# Fitting a minibinder to type II secretion system protein N

How do you hold on to a surface that is partly oily and partly bare backbone? That is the problem posed by this site on type II secretion system protein N from Rhodanobacter sp. 115. Its aromatic and aliphatic side chains call for nonpolar partners, while an exposed strand edge calls for well-aligned hydrogen bonds.

Here is the target: MGARVQGIWPMQLDADAQWQNVSVDENGRRVTLGNFHLHAQGNGGVIQLELGDDGTGPLQAAGHASLSPLSWRYTLVLKPRTNDPALRQWLAGFGKLAPDGSLQLHGSGGLARLTSRMEQ

And here is our starting minibinder, 63 residues long: PELIELVAEFFTEVIRILVADLADAKGSDMKFDGTLPVTVPFEGETYTIRMPLPVEVRRRRPN

A model of the two together, with the target as the first chain:
Amino acid sequence: MGARVQGIWPMQLDADAQWQNVSVDENGRRVTLGNFHLHAQGNGGVIQLELGDDGTGPLQAAGHASLSPLSWRYTLVLKPRTNDPALRQWLAGFGKLAPDGSLQLHGSGGLARLTSRMEQ
Amino acid sequence: PELIELVAEFFTEVIRILVADLADAKGSDMKFDGTLPVTVPFEGETYTIRMPLPVEVRRRRPN
């Protein structure tokens, strides 16, 4: 019990997940994204996460994230593997595509903003 | 089985964080669908739990 004080947060992890048959609906328009693999590896409460597609779907993806109870950050590169105009339009809504059609995204956030505000 | 469920909930939250940040970046409501089989190796065996993962994200800009 004493070593698992963070109840909902895995202090040590080595696990895989597959996000399968993924689609997104935006404003009544549905776009198929495909299948993705996530691998999470962590120790001491910091988890490194890798995301990739499985090579079979319309969206190529590669991402990396660092997660802790206080914060998270990620980078993600997306690239259409097919000439699906709906997929390319969905991607273009995030920002400017590179000349090869790829899109780089990044983000950060977390619980630290709420925790810091509550302390002072 | 409790460990596997905790790991599945962790991956679910990671996906929720990602899709929420994507929706914020586009300024658009989005609903992601799919399934999330989570695999945990334990004692030389592989355990799989299947989580449905319809994730719906709304913009946070109320009137």

The binder lays a helix across the target's Leu13, Trp19, Trp72, Tyr74 and Phe94, and pairs two strands with the target's backbone between Asp16 and Asp25. Every structure and outcome we will see is computed, and none is measured. All mutations are in the binder, and each mutant is built from, and compared with, the best design so far.

## Ala20→Ser, Ala25→Arg and Pro37→Glu

Binding-wise, this triple mutant is predicted to be improved. On the binder's helix, Ala25 only grazed target Phe94. Arg25 lies against Phe94 and Leu105 and hydrogen-bonds to the target's Tyr74 and His106 backbone. In the second strand, Glu37 keeps the backbone bond to target Gln18 but gives up proline's contacts with Gln18 and Gln20. Position 20 has no lasting contact either way. We cannot divide the credit from this comparison, and all three mutations go forward.

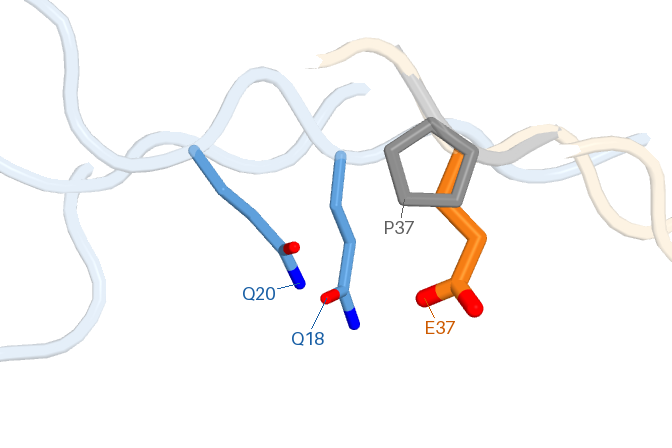
Pro37→Glu beside target Gln18 and Gln20, with the old side chain in gray, the new one in orange and target residues in blue. In every panel, a dashed line is a polar contact in that particular model; the discussion ignores those that don't recur across predictions.

## Asp33→Arg

From what the model says, Asp33→Arg likely has no effect on binding. This first-strand residue trades a salt bridge with target Arg30 for contact between like charges, while its backbone bond to target Ser23 holds. Perhaps the salt bridge is worth little, or the new contact offsets its loss. We keep Asp33.

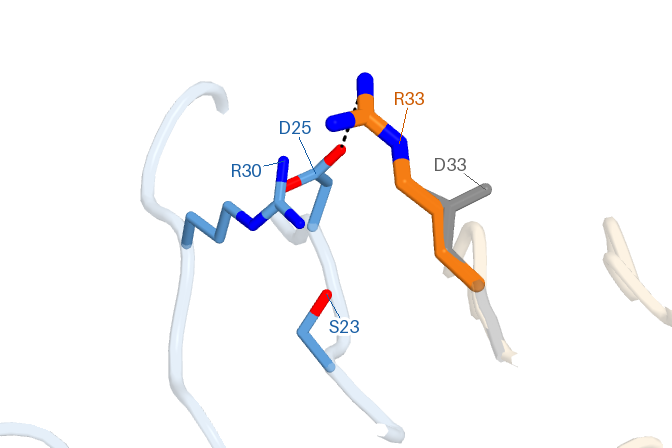
Asp33→Arg with target Ser23, Asp25 and Arg30.

## Glu37→Pro

For Glu37→Pro, the prediction is a probable impairment. Proline regains its contacts with target Gln18 and Gln20 and keeps the backbone bond, but elsewhere the binder's Val19 leaves target Trp19 and Arg25 loses its bond to target Tyr74. Proline's ring restricts the backbone, which may suit this strand poorly. Since this reverses just one of our first mutations, removing the proline probably contributed to that gain. Glu37 stays.

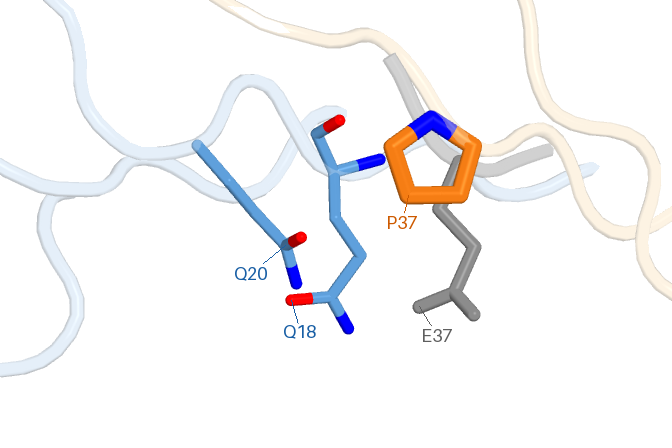
Glu37→Pro with target Gln18 and Gln20.

## Asp21→Thr and Glu37→Asn

Together, these mutations have no predicted effect. On the helix, Thr21 still touches target Tyr74 but lacks aspartate's hydrogen bond to it and its contact with target Trp72. Arg25 swaps its hydrogen bonds for one to the backbone of target Phe94. Asn37 pairs with target Gln18 just as glutamate did, suggesting that this position needs no charge. We keep neither mutation.

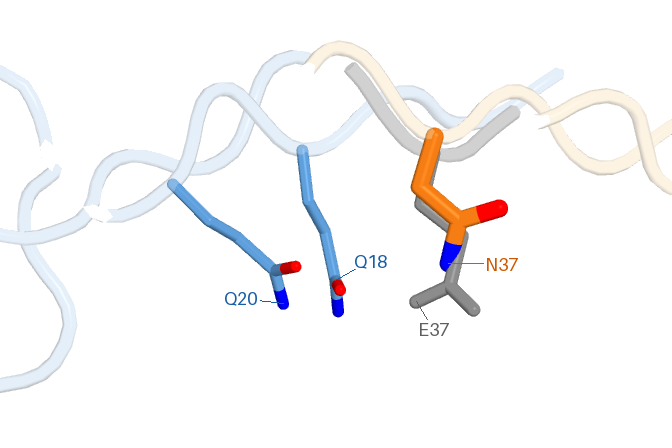
Glu37→Asn with target Gln18 and Gln20.

## Arg25→Gly

If we make Arg25→Gly, the binder is expected to bind about equally well. Look at what goes: the hydrogen bonds to target Tyr74 and His106, and the contacts with target Phe94 and Leu105. The arginine looks busy, yet apparently adds little, perhaps because ordering and desolvating it costs about what it earns. With no gain from the change, Arg25 remains.

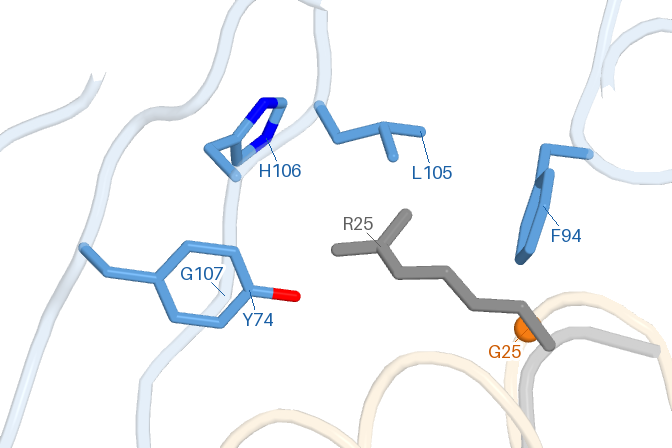
Arg25→Gly with target Tyr74, Phe94, Leu105 and His106.

## Ile17→Leu

The Ile17→Leu mutant is predicted to be unchanged in binding. Both isomers rest against target Trp72 from the helix. Nearby, the binder's Phe10 gains target Met118 while Val14 loses target Leu49. The indole ring seems content with either nonpolar shape, and we stay with isoleucine.

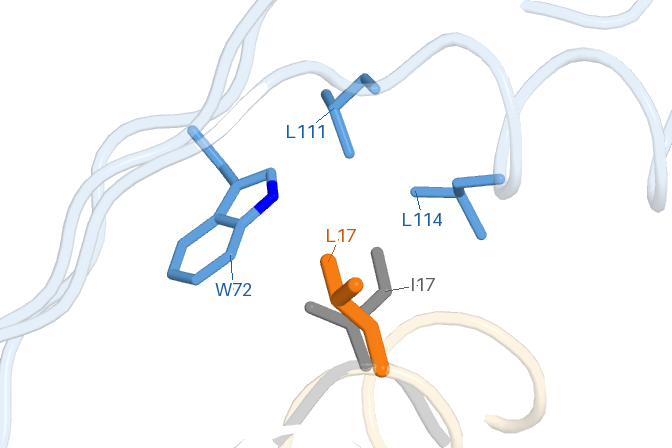
Ile17→Leu with target Trp72, Leu111 and Leu114.

## Phe11→Tyr

The model suggests that Phe11→Tyr leaves binding much as it was. This helix ring sits against the target's Ala15, Asp16, Ala17, Leu38 and Ala40. Tyrosine keeps that seat and adds hydrogen bonds to the backbone of Ala15, Leu38 and Ala40. Those may only repay the cost of taking a hydroxyl out of water. Phe11 stays.

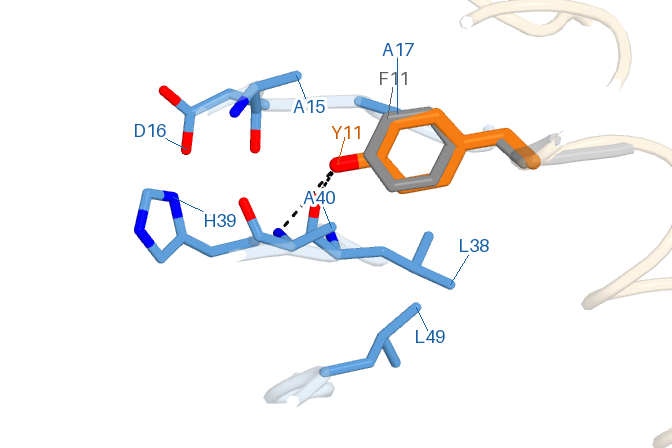
Phe11→Tyr with target Ala15, Asp16, Ala17, Leu38 and Ala40.

## Glu37→Pro and Val40→Met

This pair is a probable impairment in the predictions. Proline again touches target Gln18 and Gln20, and the binder's Leu53 loses its backbone bond to target Trp19. Farther along the second strand, Met40 touches target Gly2 as valine did. Proline alone was already unfavorable, so it is the likelier cause, and methionine does not rescue it. Both are dropped.

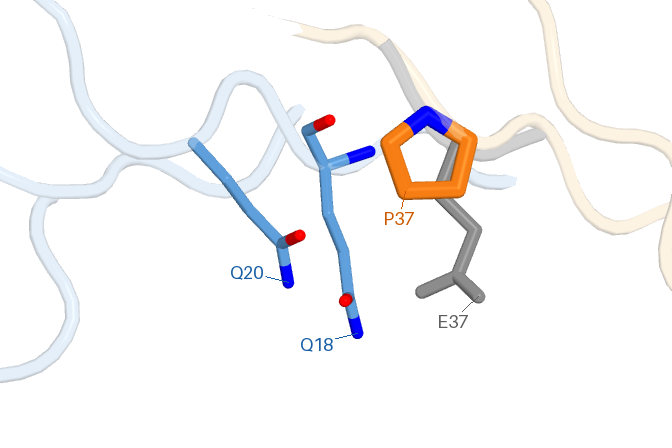
Glu37→Pro with target Gln18 and Gln20.

## Phe11→Trp

Phe11→Trp is computed to be unfavorable. The larger ring keeps phenylalanine's partners and also reaches target His39 and Leu49. But its helix neighbors shift: Val7 loses target Leu13, and Phe10 moves from target Trp9 and Pro10 to Ala40 and Leu49. I infer that this spot accommodates a six-membered ring, even with a hydroxyl, while an indole unsettles the helix. We keep Phe11.

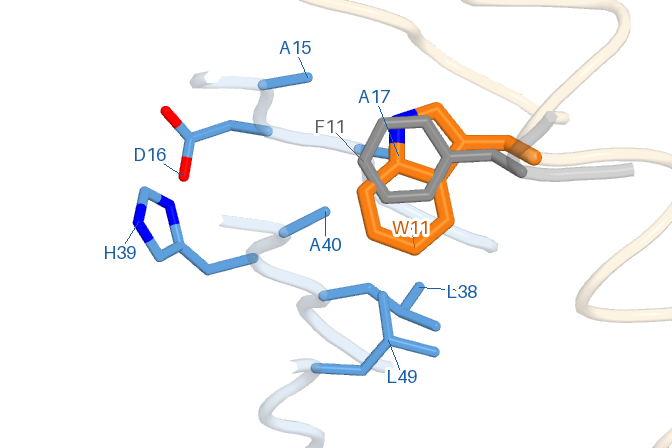
Phe11→Trp with target Ala15, Ala17, Leu38, His39, Ala40 and Leu49.

## Leu18→Ala, Lys26→Phe and Lys31→Arg

If these three mutations are made, predicted binding gets worse. On the helix, Ala18 no longer reaches target Tyr74. Phe26 keeps lysine's neighbors, the target's Glu26, Trp90, Gly93 and Phe94, but can form neither the salt bridge to Glu26 nor the hydrogen bond to the Trp90 backbone. In the first strand, Arg31 preserves the backbone pairing with target Asp25. Either helix mutation could explain the loss, but neither is isolated. All three are set aside.

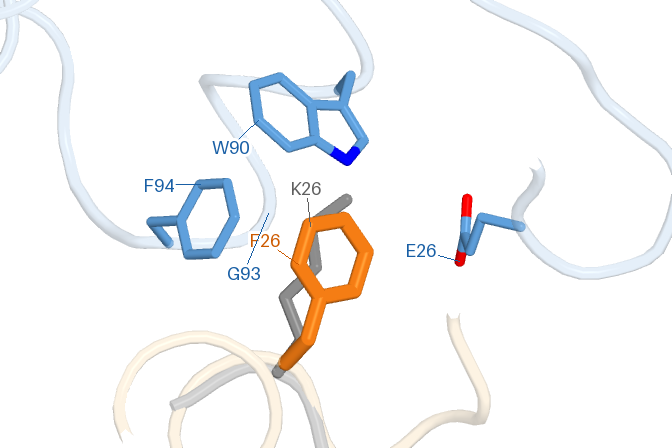
Lys26→Phe with target Glu26, Trp90, Gly93 and Phe94.

## Glu13→Ile and Pro41→Gln

In binding terms, this double mutant is predicted to be unchanged. The helix residue at 13 loses its contact with target Leu114, and the strand residue at 41 loses its backbone bond to target Gly2. Neither replacement finds a lasting partner, so these contacts look peripheral. The best design so far stands.

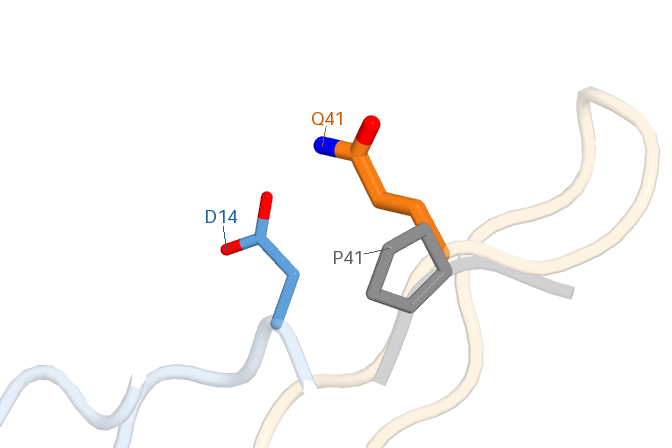
Pro41→Gln near target Asp14.

## Lys31→His

According to the model, Lys31→His likely makes no difference to binding. Both residues pair with target Asp25 through the backbone, which histidine can offer as well as lysine. The side chain seems to matter little here, and Lys31 remains.

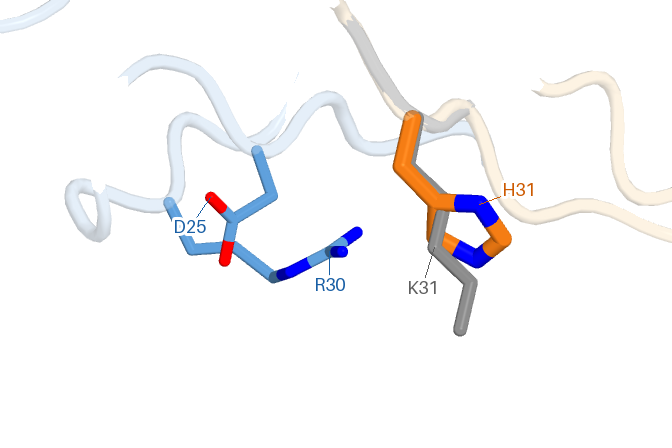
Lys31→His with target Asp25 and Arg30.

## Leu22→Met

Leu22→Met is, by prediction, a probable wash. Methionine keeps this helix position against target Phe94 and extends to target Leu105. Both side chains suit a nonpolar patch, and the extra reach may be offset by methionine's flexibility. We keep leucine.

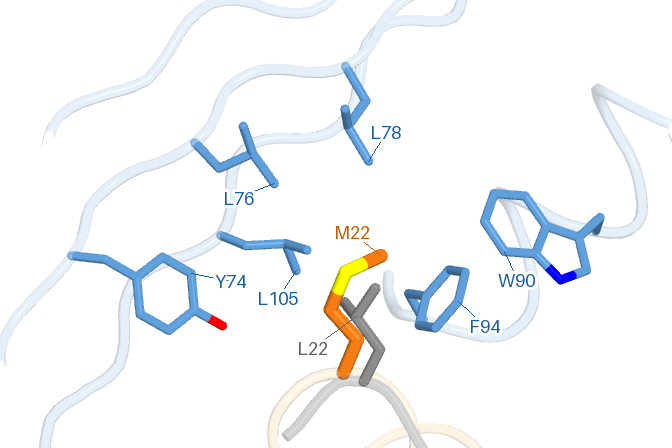
Leu22→Met with target Tyr74, Trp90, Phe94 and Leu105.

## Thr35→His and Glu37→His

For these two histidines, no effect is predicted. Both sit in the second strand and preserve its backbone bonds, from 35 to target Gln20 and from 37 to target Gln18. Again, the pairing appears to matter more than the polar side chains riding on it. Neither goes forward.

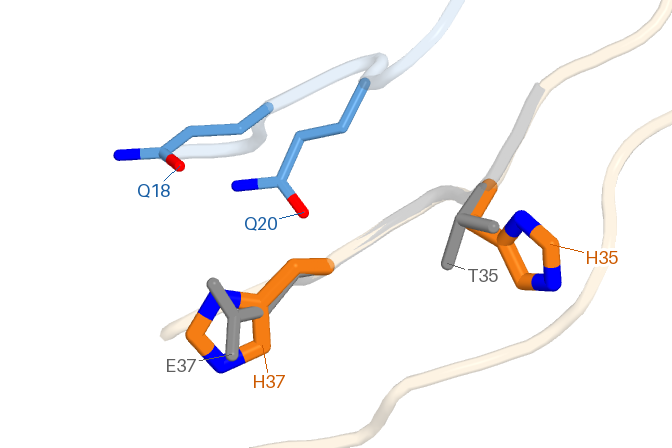
Thr35→His and Glu37→His with target Gln18 and Gln20.

## Val7→His and Ile15→Val

With both mutations in the helix, the binder is expected to bind worse. His7 keeps target Leu13 and adds Ala15, but brings a polar ring to a nonpolar patch. Val15 still touches target Trp19, with a shorter side chain. The binder's Phe10 also loses target Trp9. Either mutation might loosen the helix's fit, and we discard both.

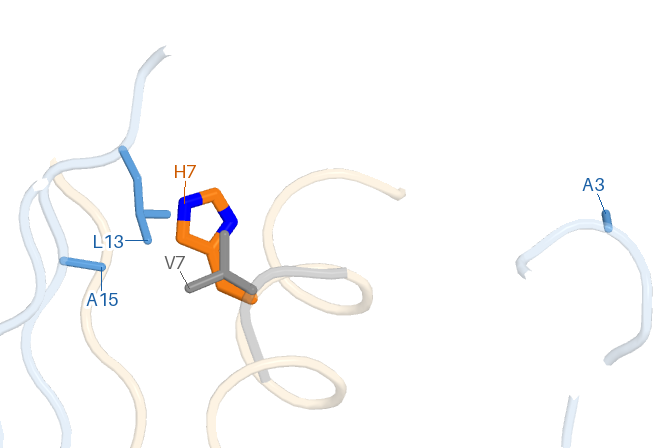
Val7→His with target Ala3, Leu13 and Ala15.

## Arg59→Pro

Binding is predicted to improve in the Arg59→Pro mutant. This position lies in a loop near the binder's C-terminus, and neither residue makes lasting contact with the target, so contacts do not explain the gain. Proline might stiffen the tail, but that is a guess. This becomes the best design so far.

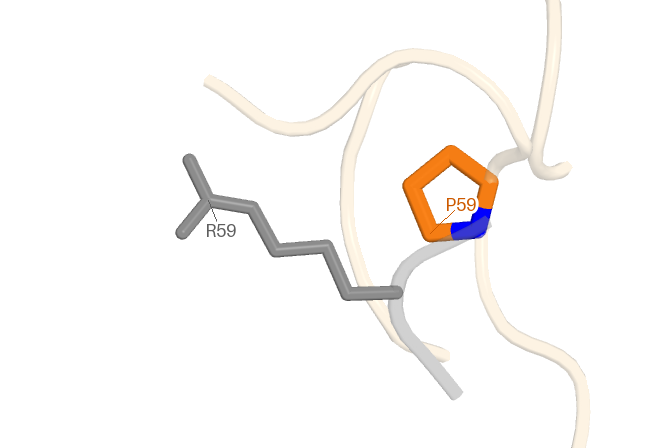
Arg59→Pro, with the old binder laid onto the new pose and no target residue near enough to draw.

## Asp33→Arg and Gly34→Ser

The model says that this pair likely enhances binding. Arg33 again gives up the salt bridge to target Arg30 and keeps the backbone bond to Ser23. In the loop between the strands, Gly34 only brushed the target, whereas Ser34 hydrogen-bonds to target Trp19 and nestles against it and Val22. The binder's Phe32, meanwhile, loses target Trp19 and Leu33. Because Asp33→Arg alone was neutral in an earlier design, serine is the likelier source of the gain, though it is not tested alone. Both go forward.

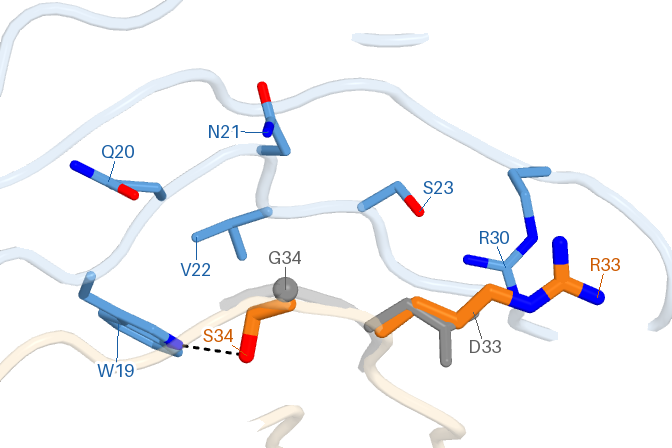
Asp33→Arg and Gly34→Ser with target Trp19, Val22, Ser23 and Arg30.

## Leu22→Ile and Phe32→Lys

Here the prediction is a large impairment. Ile22 still touches target Phe94. In the first strand, Lys32 abandons phenylalanine's contact with target Val24 and lies against Trp19. The binder's Lys26 and Ser28 also lose contacts with target Glu26. Putting a charge among nonpolar side chains is the plausible cause, although isoleucine's branching may contribute. We keep neither.

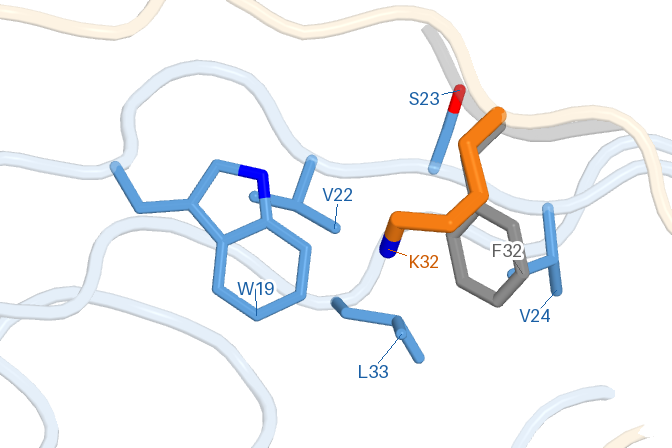
Phe32→Lys with target Trp19, Val22, Val24 and Leu33.

## Asp21→Met and Val40→Arg

This pair is computed to be unfavorable. Met21 stays against target Trp72 and Tyr74 but loses the hydrogen bond to the tyrosine. Arg40 bonds to the backbone of target Asp14, where valine only skimmed Ala15. Along the helix, Val7, Phe10 and Ile17 lose target Leu13, Met118 and Trp72, respectively. The mutant with Thr21 lost the same hydrogen bond without penalty, so a shifted helix may be the better explanation. We cannot say which mutation is responsible, and both are dropped.

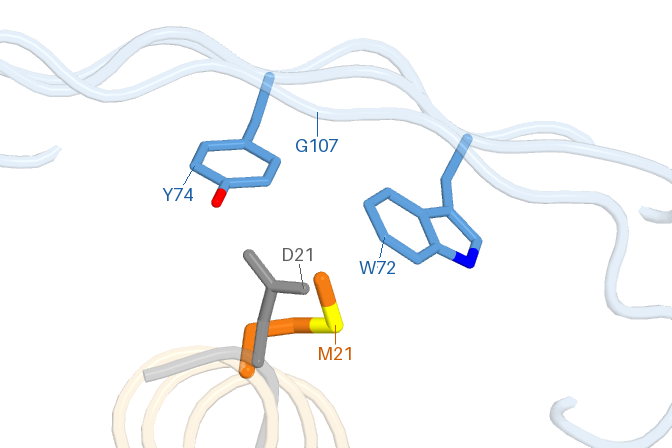
Asp21→Met with target Trp72, Tyr74 and Gly107.

## What this target wants

The best design overall carries Ala20→Ser, Ala25→Arg, Asp33→Arg, Gly34→Ser, Pro37→Glu and Arg59→Pro. It is predicted to bind far better than the start, with a confidently modelled interface.

Here is its sequence: PELIELVAEFFTEVIRILVSDLADRKGSDMKFRSTLEVTVPFEGETYTIRMPLPVEVRPRRPN

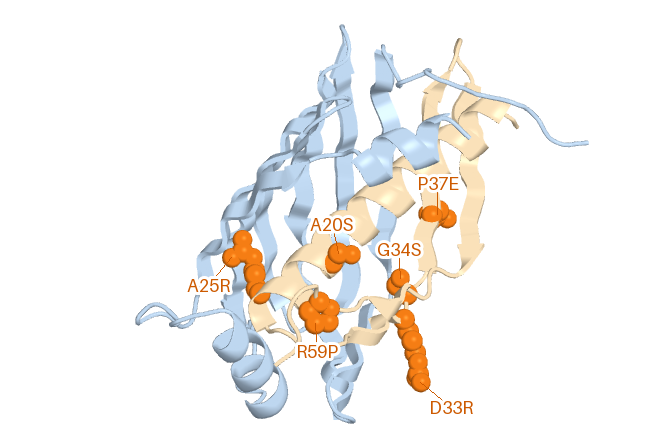
The final complex, with the target in pale blue, the binder in pale orange and side chains that differ from the start as orange spheres.

The predictions favor a helix with a closely fitted nonpolar face. The binder's Val7, Phe10, Val14, Ile15, Ile17, Leu18, Val19 and Leu22 supply it, though not all are tested individually. Position 11 takes phenylalanine or tyrosine, 17 isoleucine or leucine, and 22 leucine or methionine. At the helix's end, Lys26 meets target Glu26 and looks worth keeping, while Arg25 seems dispensable.

They also favor strands that pair with the target through the backbone at binder positions 31, 33, 35, 37 and 39, with freedom among the polar side chains tried at the first four. Phe32 provides a nonpolar partner for target Val24, and a small hydroxyl-bearing residue at 34 appears to suit target Trp19. Pro59 is favored for reasons the interface does not reveal.

What the predictions disfavor most clearly is proline at 37 and tryptophan at 11. On the evidence of combined mutations, also be wary of a charge at 32, histidine at 7, shorter side chains at 15 or 18, losing Lys26, and pairing Met21 with Arg40. Against this target, an added contact seems to be worth little if it unsettles the fit around it.